# Fitting a Minibinder to a Molybdopterin Synthase Sulfur Carrier Subunit

A phenylalanine sits just ahead of the double glycine that ends the molybdopterin synthase sulfur carrier subunit from Betaproteobacteria. This tail and a neighboring face of strands form the site for a 76-residue helical minibinder.

Target sequence: MRKGSKMIKVLFFGPVAERIGGNALQVEHRPGICLQDVRDELAAQYPQAFEIVCFAAANGEHVRDMSLPLADNSEVAFMARFSGG

Starting binder: SARARFQQFLGRAFIQVARGFSLEELRNLTVEQFIEKARRLGKPEEDIQLGAILREELLKGEPEALERWFRKARAQ

The predicted pose of the binder on its target:
Amino acid sequence: MRKGSKMIKVLFFGPVAERIGGNALQVEHRPGICLQDVRDELAAQYPQAFEIVCFAAANGEHVRDMSLPLADNSEVAFMARFSGG
Amino acid sequence: SARARFQQFLGRAFIQVARGFSLEELRNLTVEQFIEKARRLGKPEEDIQLGAILREELLKGEPEALERWFRKARAQ
């Protein structure tokens, strides 16, 4: 049996997914990790994708507080807004 | 799956916005026209943007996917 890998699943939609070049990534879960940490780690790897990110969601809910702690096996999404509106 | 759960999240916003649209409009409006009409209907901006994300994803997929979500909006 594989030891229980601790992961956060990160999903992308629309223009963010295009700039990532894919629909999903995984980030290692560690104690104390928050949504901002996930965003910062991925933005370092994909700066052009994350410059357009406008919305974040966790576990099926919109999240405005990026300090939200993430549990093991959390699911997060980063999205851009359409049009300047 | 995680993708399906996030489609349900976006779907709650889509359902609130789509009630004011015909299926023909949902299929054929540009994203800009969709947003403009949703604003005229007085929908909250957050719901408009999240609903537009789902609509654009559905338009890339099978034609039946958008119709299924349209029917969910009408059943509410």

All structures and outcomes here come from computational prediction of the interface, not from measurement. Each step is compared with the parent sequence, the best design so far, which changes only when a step improves on it. Replacements are always in the binder.

## The rim of the strand face and the tail

Step 1, phenylalanine 9 to tyrosine with arginine 39 to lysine, is worth a look because it is predicted to impair binding. On helix 1, Tyr9 keeps the old ring's contacts with target Ala57, Gly60, Glu61 and His62. On helix 3, Lys39 moves the positive charge away from target Arg81 and grazes Gly85. These contacts do not explain the loss.

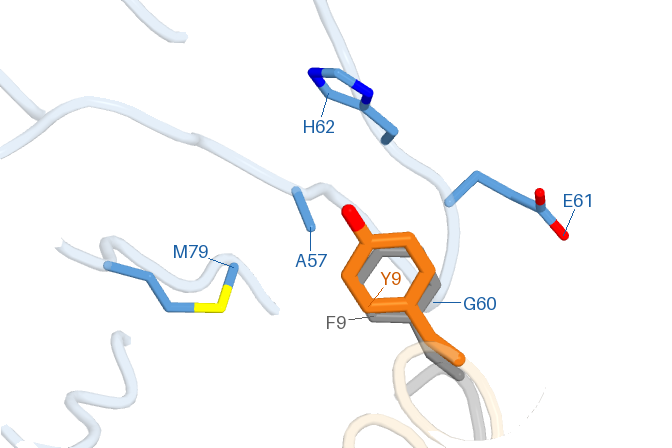
Phenylalanine 9 to tyrosine beside target Ala57, Gly60, Glu61 and His62, with the old side chain gray, the new one orange and target residues blue. Dashes in these pictures mark polar contacts in a single prediction; the text counts only contacts that most of the models share.

Once step 2 puts arginine 39 to histidine in the sequence, predicted affinity is about the same. His39 also brushes target Gly85 and ends the close approach of like charges at Arg81, so that repulsion apparently costs little.

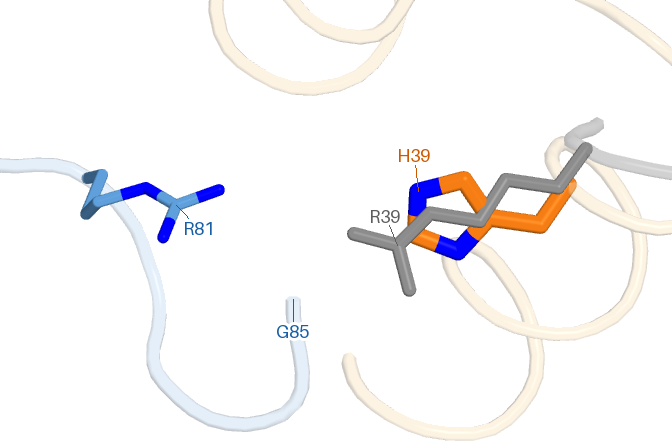
Arginine 39 to histidine near target Arg81 and Gly85.

With step 3, arginine 12 to serine, the binder's modelled hold loosens. From helix 1, Arg12 forms a salt bridge with target Glu61 and a hydrogen bond to the Gly60 backbone. Serine, short and uncharged, makes no lasting contact.

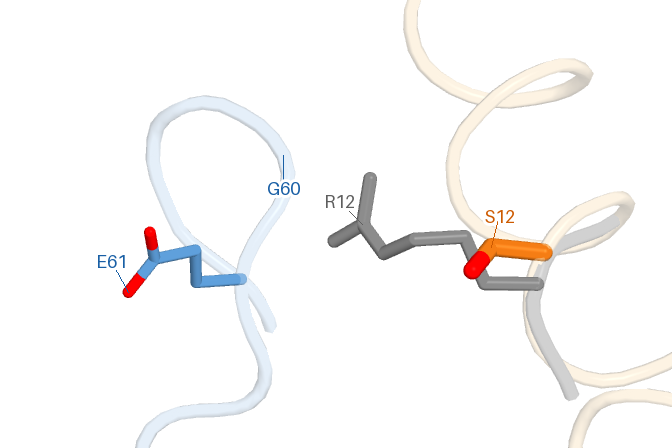
Arginine 12 to serine near target Gly60 and Glu61.

## Around the target's aromatic residues

Step 4 combines isoleucine 53 to alanine with glutamate 57 to isoleucine, and greatly impairs predicted binding. In the parent sequence, Ile53 on helix 4 lies against target Phe13, Met79 and Phe82, while Glu57 touches Phe13 and hydrogen-bonds to the Gly14 backbone. The variant cannot be placed reliably on the target, so its contacts are unknown.

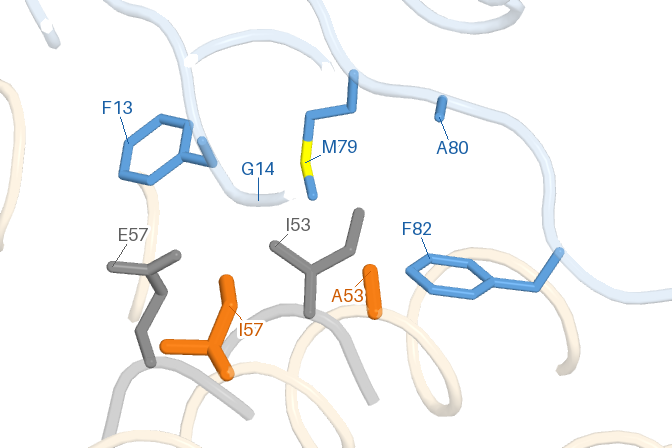
Isoleucine 53 to alanine and glutamate 57 to isoleucine, with target Phe13, Gly14, Met79 and Phe82.

Once step 5 introduces arginine 5 to asparagine and glutamate 46 to histidine, computed affinity is lower. Position 5 trades its salt bridge with target Glu75 for a hydrogen bond. His46, on helix 4, rests against target Phe55 and His62 but lacks the glutamate's hydrogen bond to His62 and salt bridge with Arg64. Either lost charge pair could be responsible.

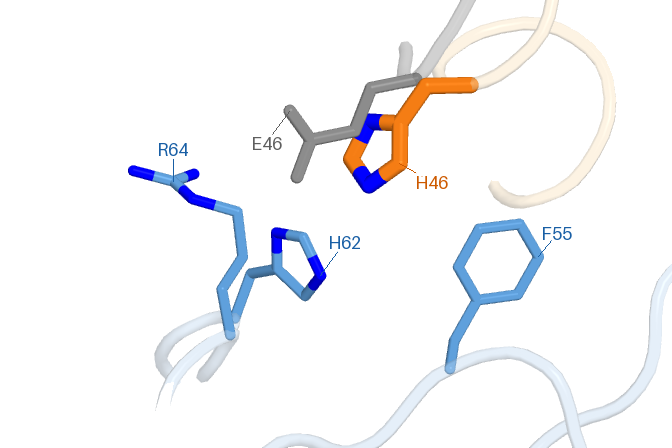
Glutamate 46 to histidine beside target Phe55, His62 and Arg64.

With step 6, arginine 12 to threonine and valine 31 to leucine, the predicted grip weakens. Threonine, like serine, loses target Gly60 and Glu61. Leu31 on helix 3 still meets target Phe82, although binder Glu56 no longer does. The change at position 12 could suffice, leaving the leucine's effect uncertain.

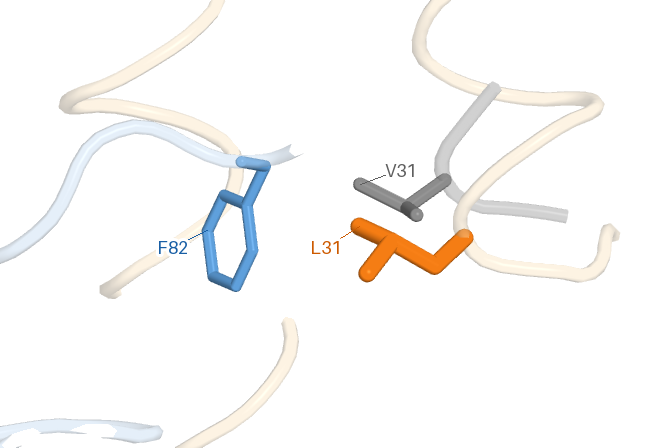
Valine 31 to leucine beside target Phe82.

Step 7, glutamate 57 to isoleucine alone, is expected to impair binding. Isoleucine still touches target Phe13 but cannot hydrogen-bond to Gly14, and binder Ile53 slips off Phe13. The loss is milder than in step 4, suggesting that Ala53 added to the damage there.

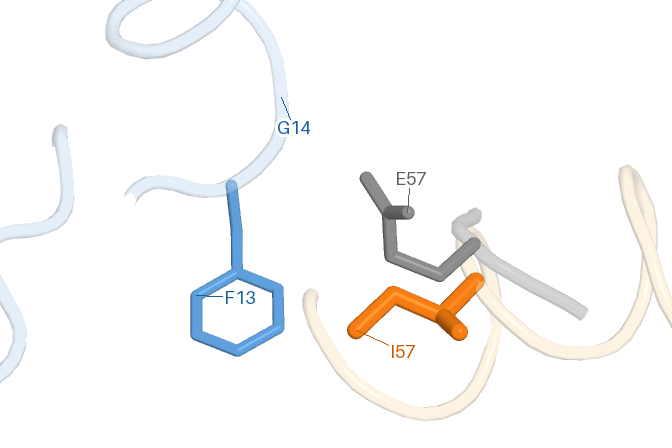
Glutamate 57 to isoleucine beside target Phe13 and Gly14.

## Helix 1 and helix 4 across the strands

Once step 8 brings in phenylalanine 9 to methionine, predicted affinity is higher. Methionine keeps the ring's neighbors and also reaches target Met79. Binder Ala2 and Arg3 gain contact with target Leu11, and binder Leu10 with Met79, although Glu46 loses its hydrogen bond to target His62. A flexible side chain may let helix 1 settle more closely. This variant becomes the parent sequence.

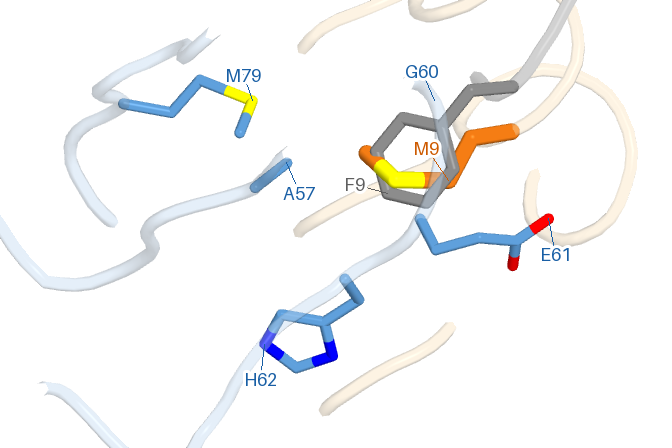
Phenylalanine 9 to methionine among target Ala57, Gly60, Glu61, His62 and Met79.

With step 9, alanine 2 to leucine and glutamate 56 to leucine, the modelled hold loosens sharply. Leu2 adds target Lys9 to its neighbors Leu11 and Glu75, and Leu56 adds Pro15 to Phe82. Binder Lys60 gains a salt bridge with target Glu18, while Leu10 leaves Met79. The contacts do not account for so large a loss, and touching more residues evidently need not help.

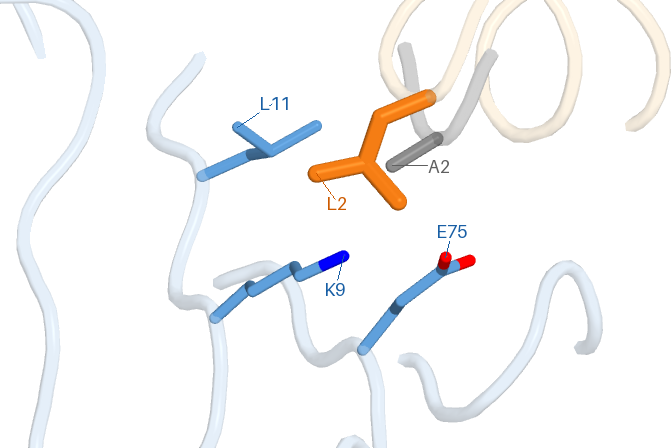
Alanine 2 to leucine beside target Lys9, Leu11 and Glu75.

Step 10, phenylalanine 6 to leucine with isoleucine 53 to tyrosine, severely impairs computed binding. Phe6 covers a broad patch of the target, including Leu11, Phe13, Ala57 to Gly60 and Glu75 to Ala77; leucine retains only Phe13 and Ala77. Tyr53 keeps the isoleucine's partners and adds a hydrogen bond to the target Ala80 backbone. The uncovered patch is a likely cause, though neither replacement is tested alone.

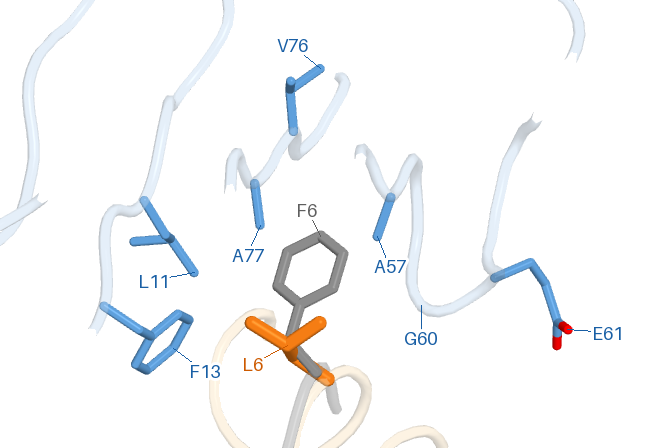
Phenylalanine 6 to leucine over target Leu11, Phe13, Ala57, Val76 and Ala77.

Once step 11 places glutamate 56 to glutamine in the sequence, expected affinity is essentially unchanged. Both side chains lie against target Phe82, so this contact probably depends more on shape than on charge.

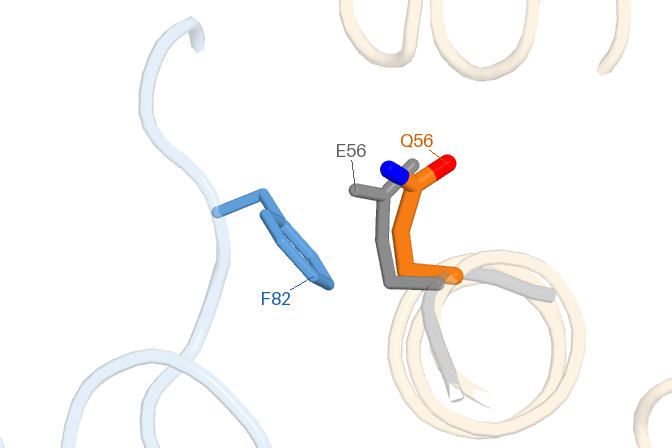
Glutamate 56 to glutamine beside target Phe82.

With step 12, arginine 12 to phenylalanine, the predicted hold slackens. The salt bridge with target Glu61 disappears and the ring finds no stable partner. New contacts, binder Arg5 with target Asn59 and binder Lys60 with target Glu18, do not compensate. Bulk seems no substitute for a long, positive side chain here.

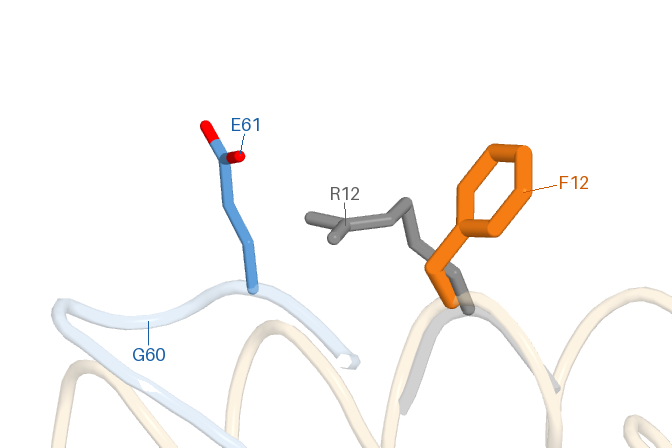
Arginine 12 to phenylalanine near target Gly60 and Glu61.

Step 13, glutamine 49 to asparagine, greatly impairs modelled binding. From helix 4, Gln49 touches target Phe55 and Arg81 and hydrogen-bonds to the Phe82 backbone. Asparagine, one methylene shorter, keeps only Phe55, and binder Glu45 loses its salt bridge with Arg81. The tail appears less well held, despite contacts gained elsewhere.

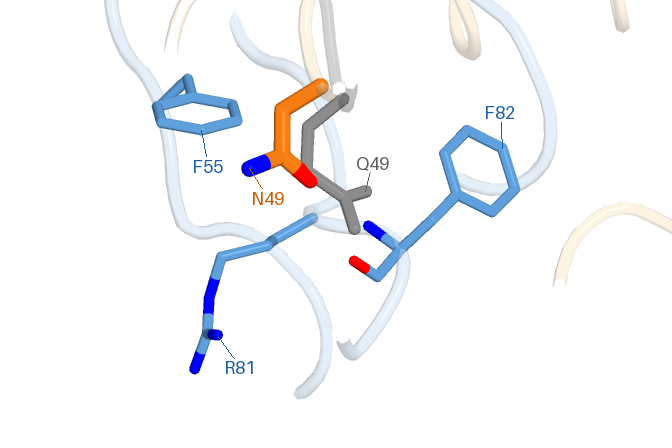
Glutamine 49 to asparagine beside target Phe55, Arg81 and Phe82.

Once step 14 introduces methionine 9 to tyrosine, predicted affinity is lower. The contacts gained in step 8 with target Met79 and Leu11 vanish, although the hydrogen bond from binder Glu46 to target His62 returns. This supports the idea that a rigid ring seats helix 1 less well.

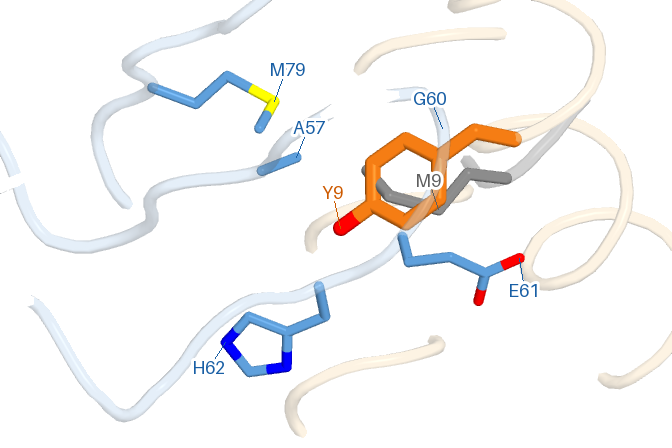
Methionine 9 to tyrosine among target Ala57, Gly60, Glu61, His62 and Met79.

## Helix 4 and the flanking loops

With step 15, leucine 50 to phenylalanine, the computed hold tightens. Leucine touches target Phe55, whereas the larger ring spans Phe55 and His62, plausibly a good match for these aromatic neighbors. Binder Glu32 and Ile35 also gain target Gly84, and Arg3 gains Asn23, while Leu10 leaves Met79. Phe50 joins Met9 in the parent sequence.

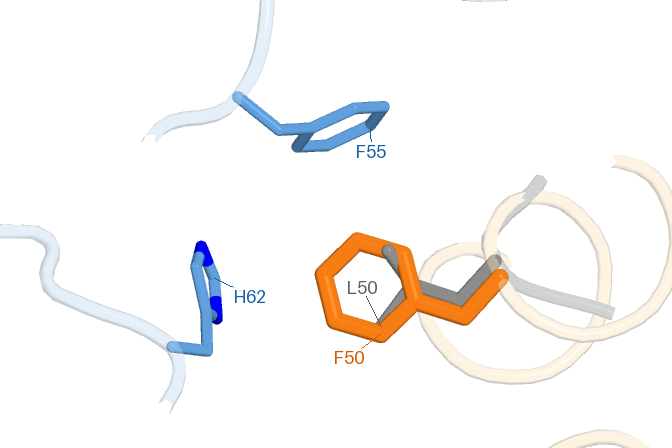
Leucine 50 to phenylalanine beside target Phe55 and His62.

Step 16, glutamate 57 to lysine, is predicted to impair binding severely. Lysine keeps target Phe13 but loses the hydrogen bond to Gly14. Binder Arg3 also lets go of target Phe12 and Phe13, and its contact with Asn23 becomes a backbone hydrogen bond. Together with step 7, this suggests that an acidic side chain helps organize this corner.

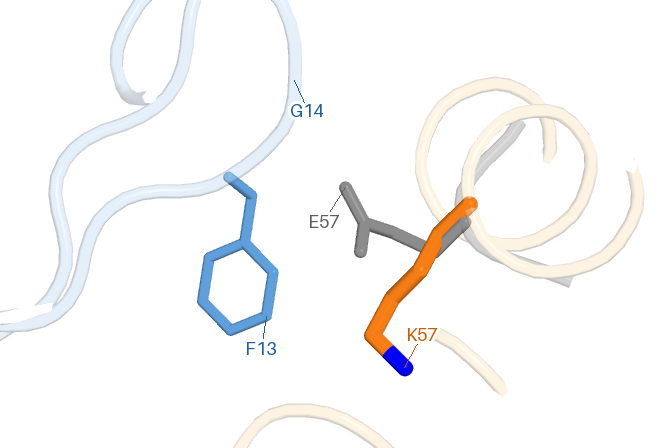
Glutamate 57 to lysine beside target Phe13 and Gly14.

Once step 17 puts glutamine 49 to asparagine into the new parent sequence, expected affinity is lower, though less dramatically than in step 13. This time asparagine keeps target Phe55, Arg81 and the Phe82 hydrogen bond, and adds a bond to the Ala80 backbone. Lost contacts therefore cannot be the whole explanation for the preference for glutamine.

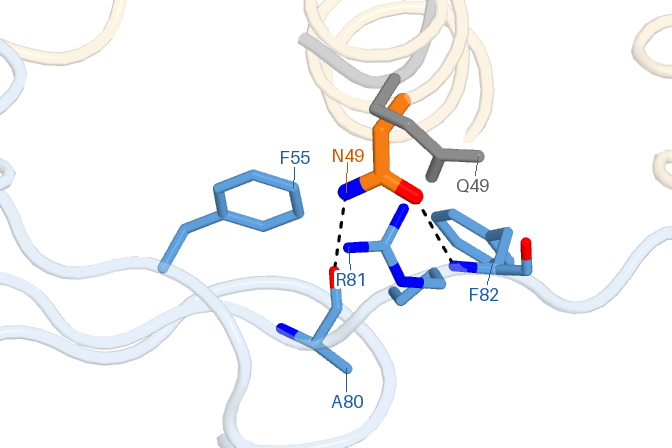
Glutamine 49 to asparagine beside target Phe55, Ala80, Arg81 and Phe82.

With step 18, glutamate 36 to aspartate and lysine 60 to glutamine, the modelled hold strengthens. Either acid at position 36 on helix 3 only skims target Gly85. Gln60 on helix 4 gives up the lysine's salt bridge with target Glu18, and binder Glu57 loses its hydrogen bond to Gly14. The contacts do not explain the gain, and neither replacement can be credited alone. Both are kept.

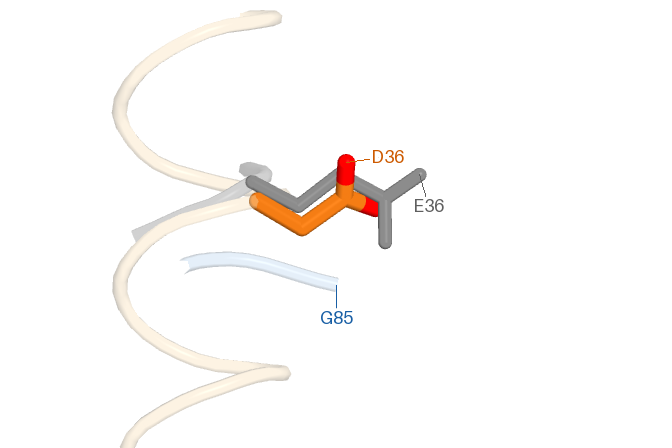
Glutamate 36 to aspartate near target Gly85.

## The whole interface

The best design carries Met9, Asp36, Phe50 and Gln60. It is predicted to bind far better than the starting binder, and its interface is modelled with confidence.

Final binder: SARARFQQMLGRAFIQVARGFSLEELRNLTVEQFIDKARRLGKPEEDIQFGAILREELLQGEPEALERWFRKARAQ

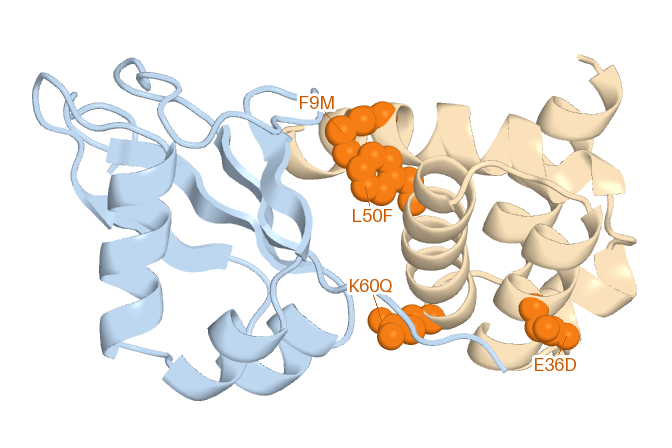
The final complex, with the target pale blue, the binder pale orange and side chains that differ from the start as orange spheres.

On the target's strands, the predictions favor a broad ring at binder position 6, flexible methionine at 9, and phenylalanine at 50 against target Phe55 and His62. Binder Ile53 links target Phe13, Met79 and Phe82, while Gln49 holds the tail's backbone. The support for Phe6 and Ile53 comes from their contacts and from paired replacements only.

Around the rim, they favor arginine at binder position 12 facing target Glu61, and glutamate at 57 beside target Phe13, even where its hydrogen bond is absent. Paired evidence also supports keeping binder Arg5 opposite target Glu75 and binder Glu46 opposite target Arg64. Position 39 tolerates histidine and position 56 glutamine.

The predictions argue against a ring at position 9, asparagine at 49, isoleucine or lysine at 57, small or aromatic neutral residues at 12, and leucines at 2 and 56 together.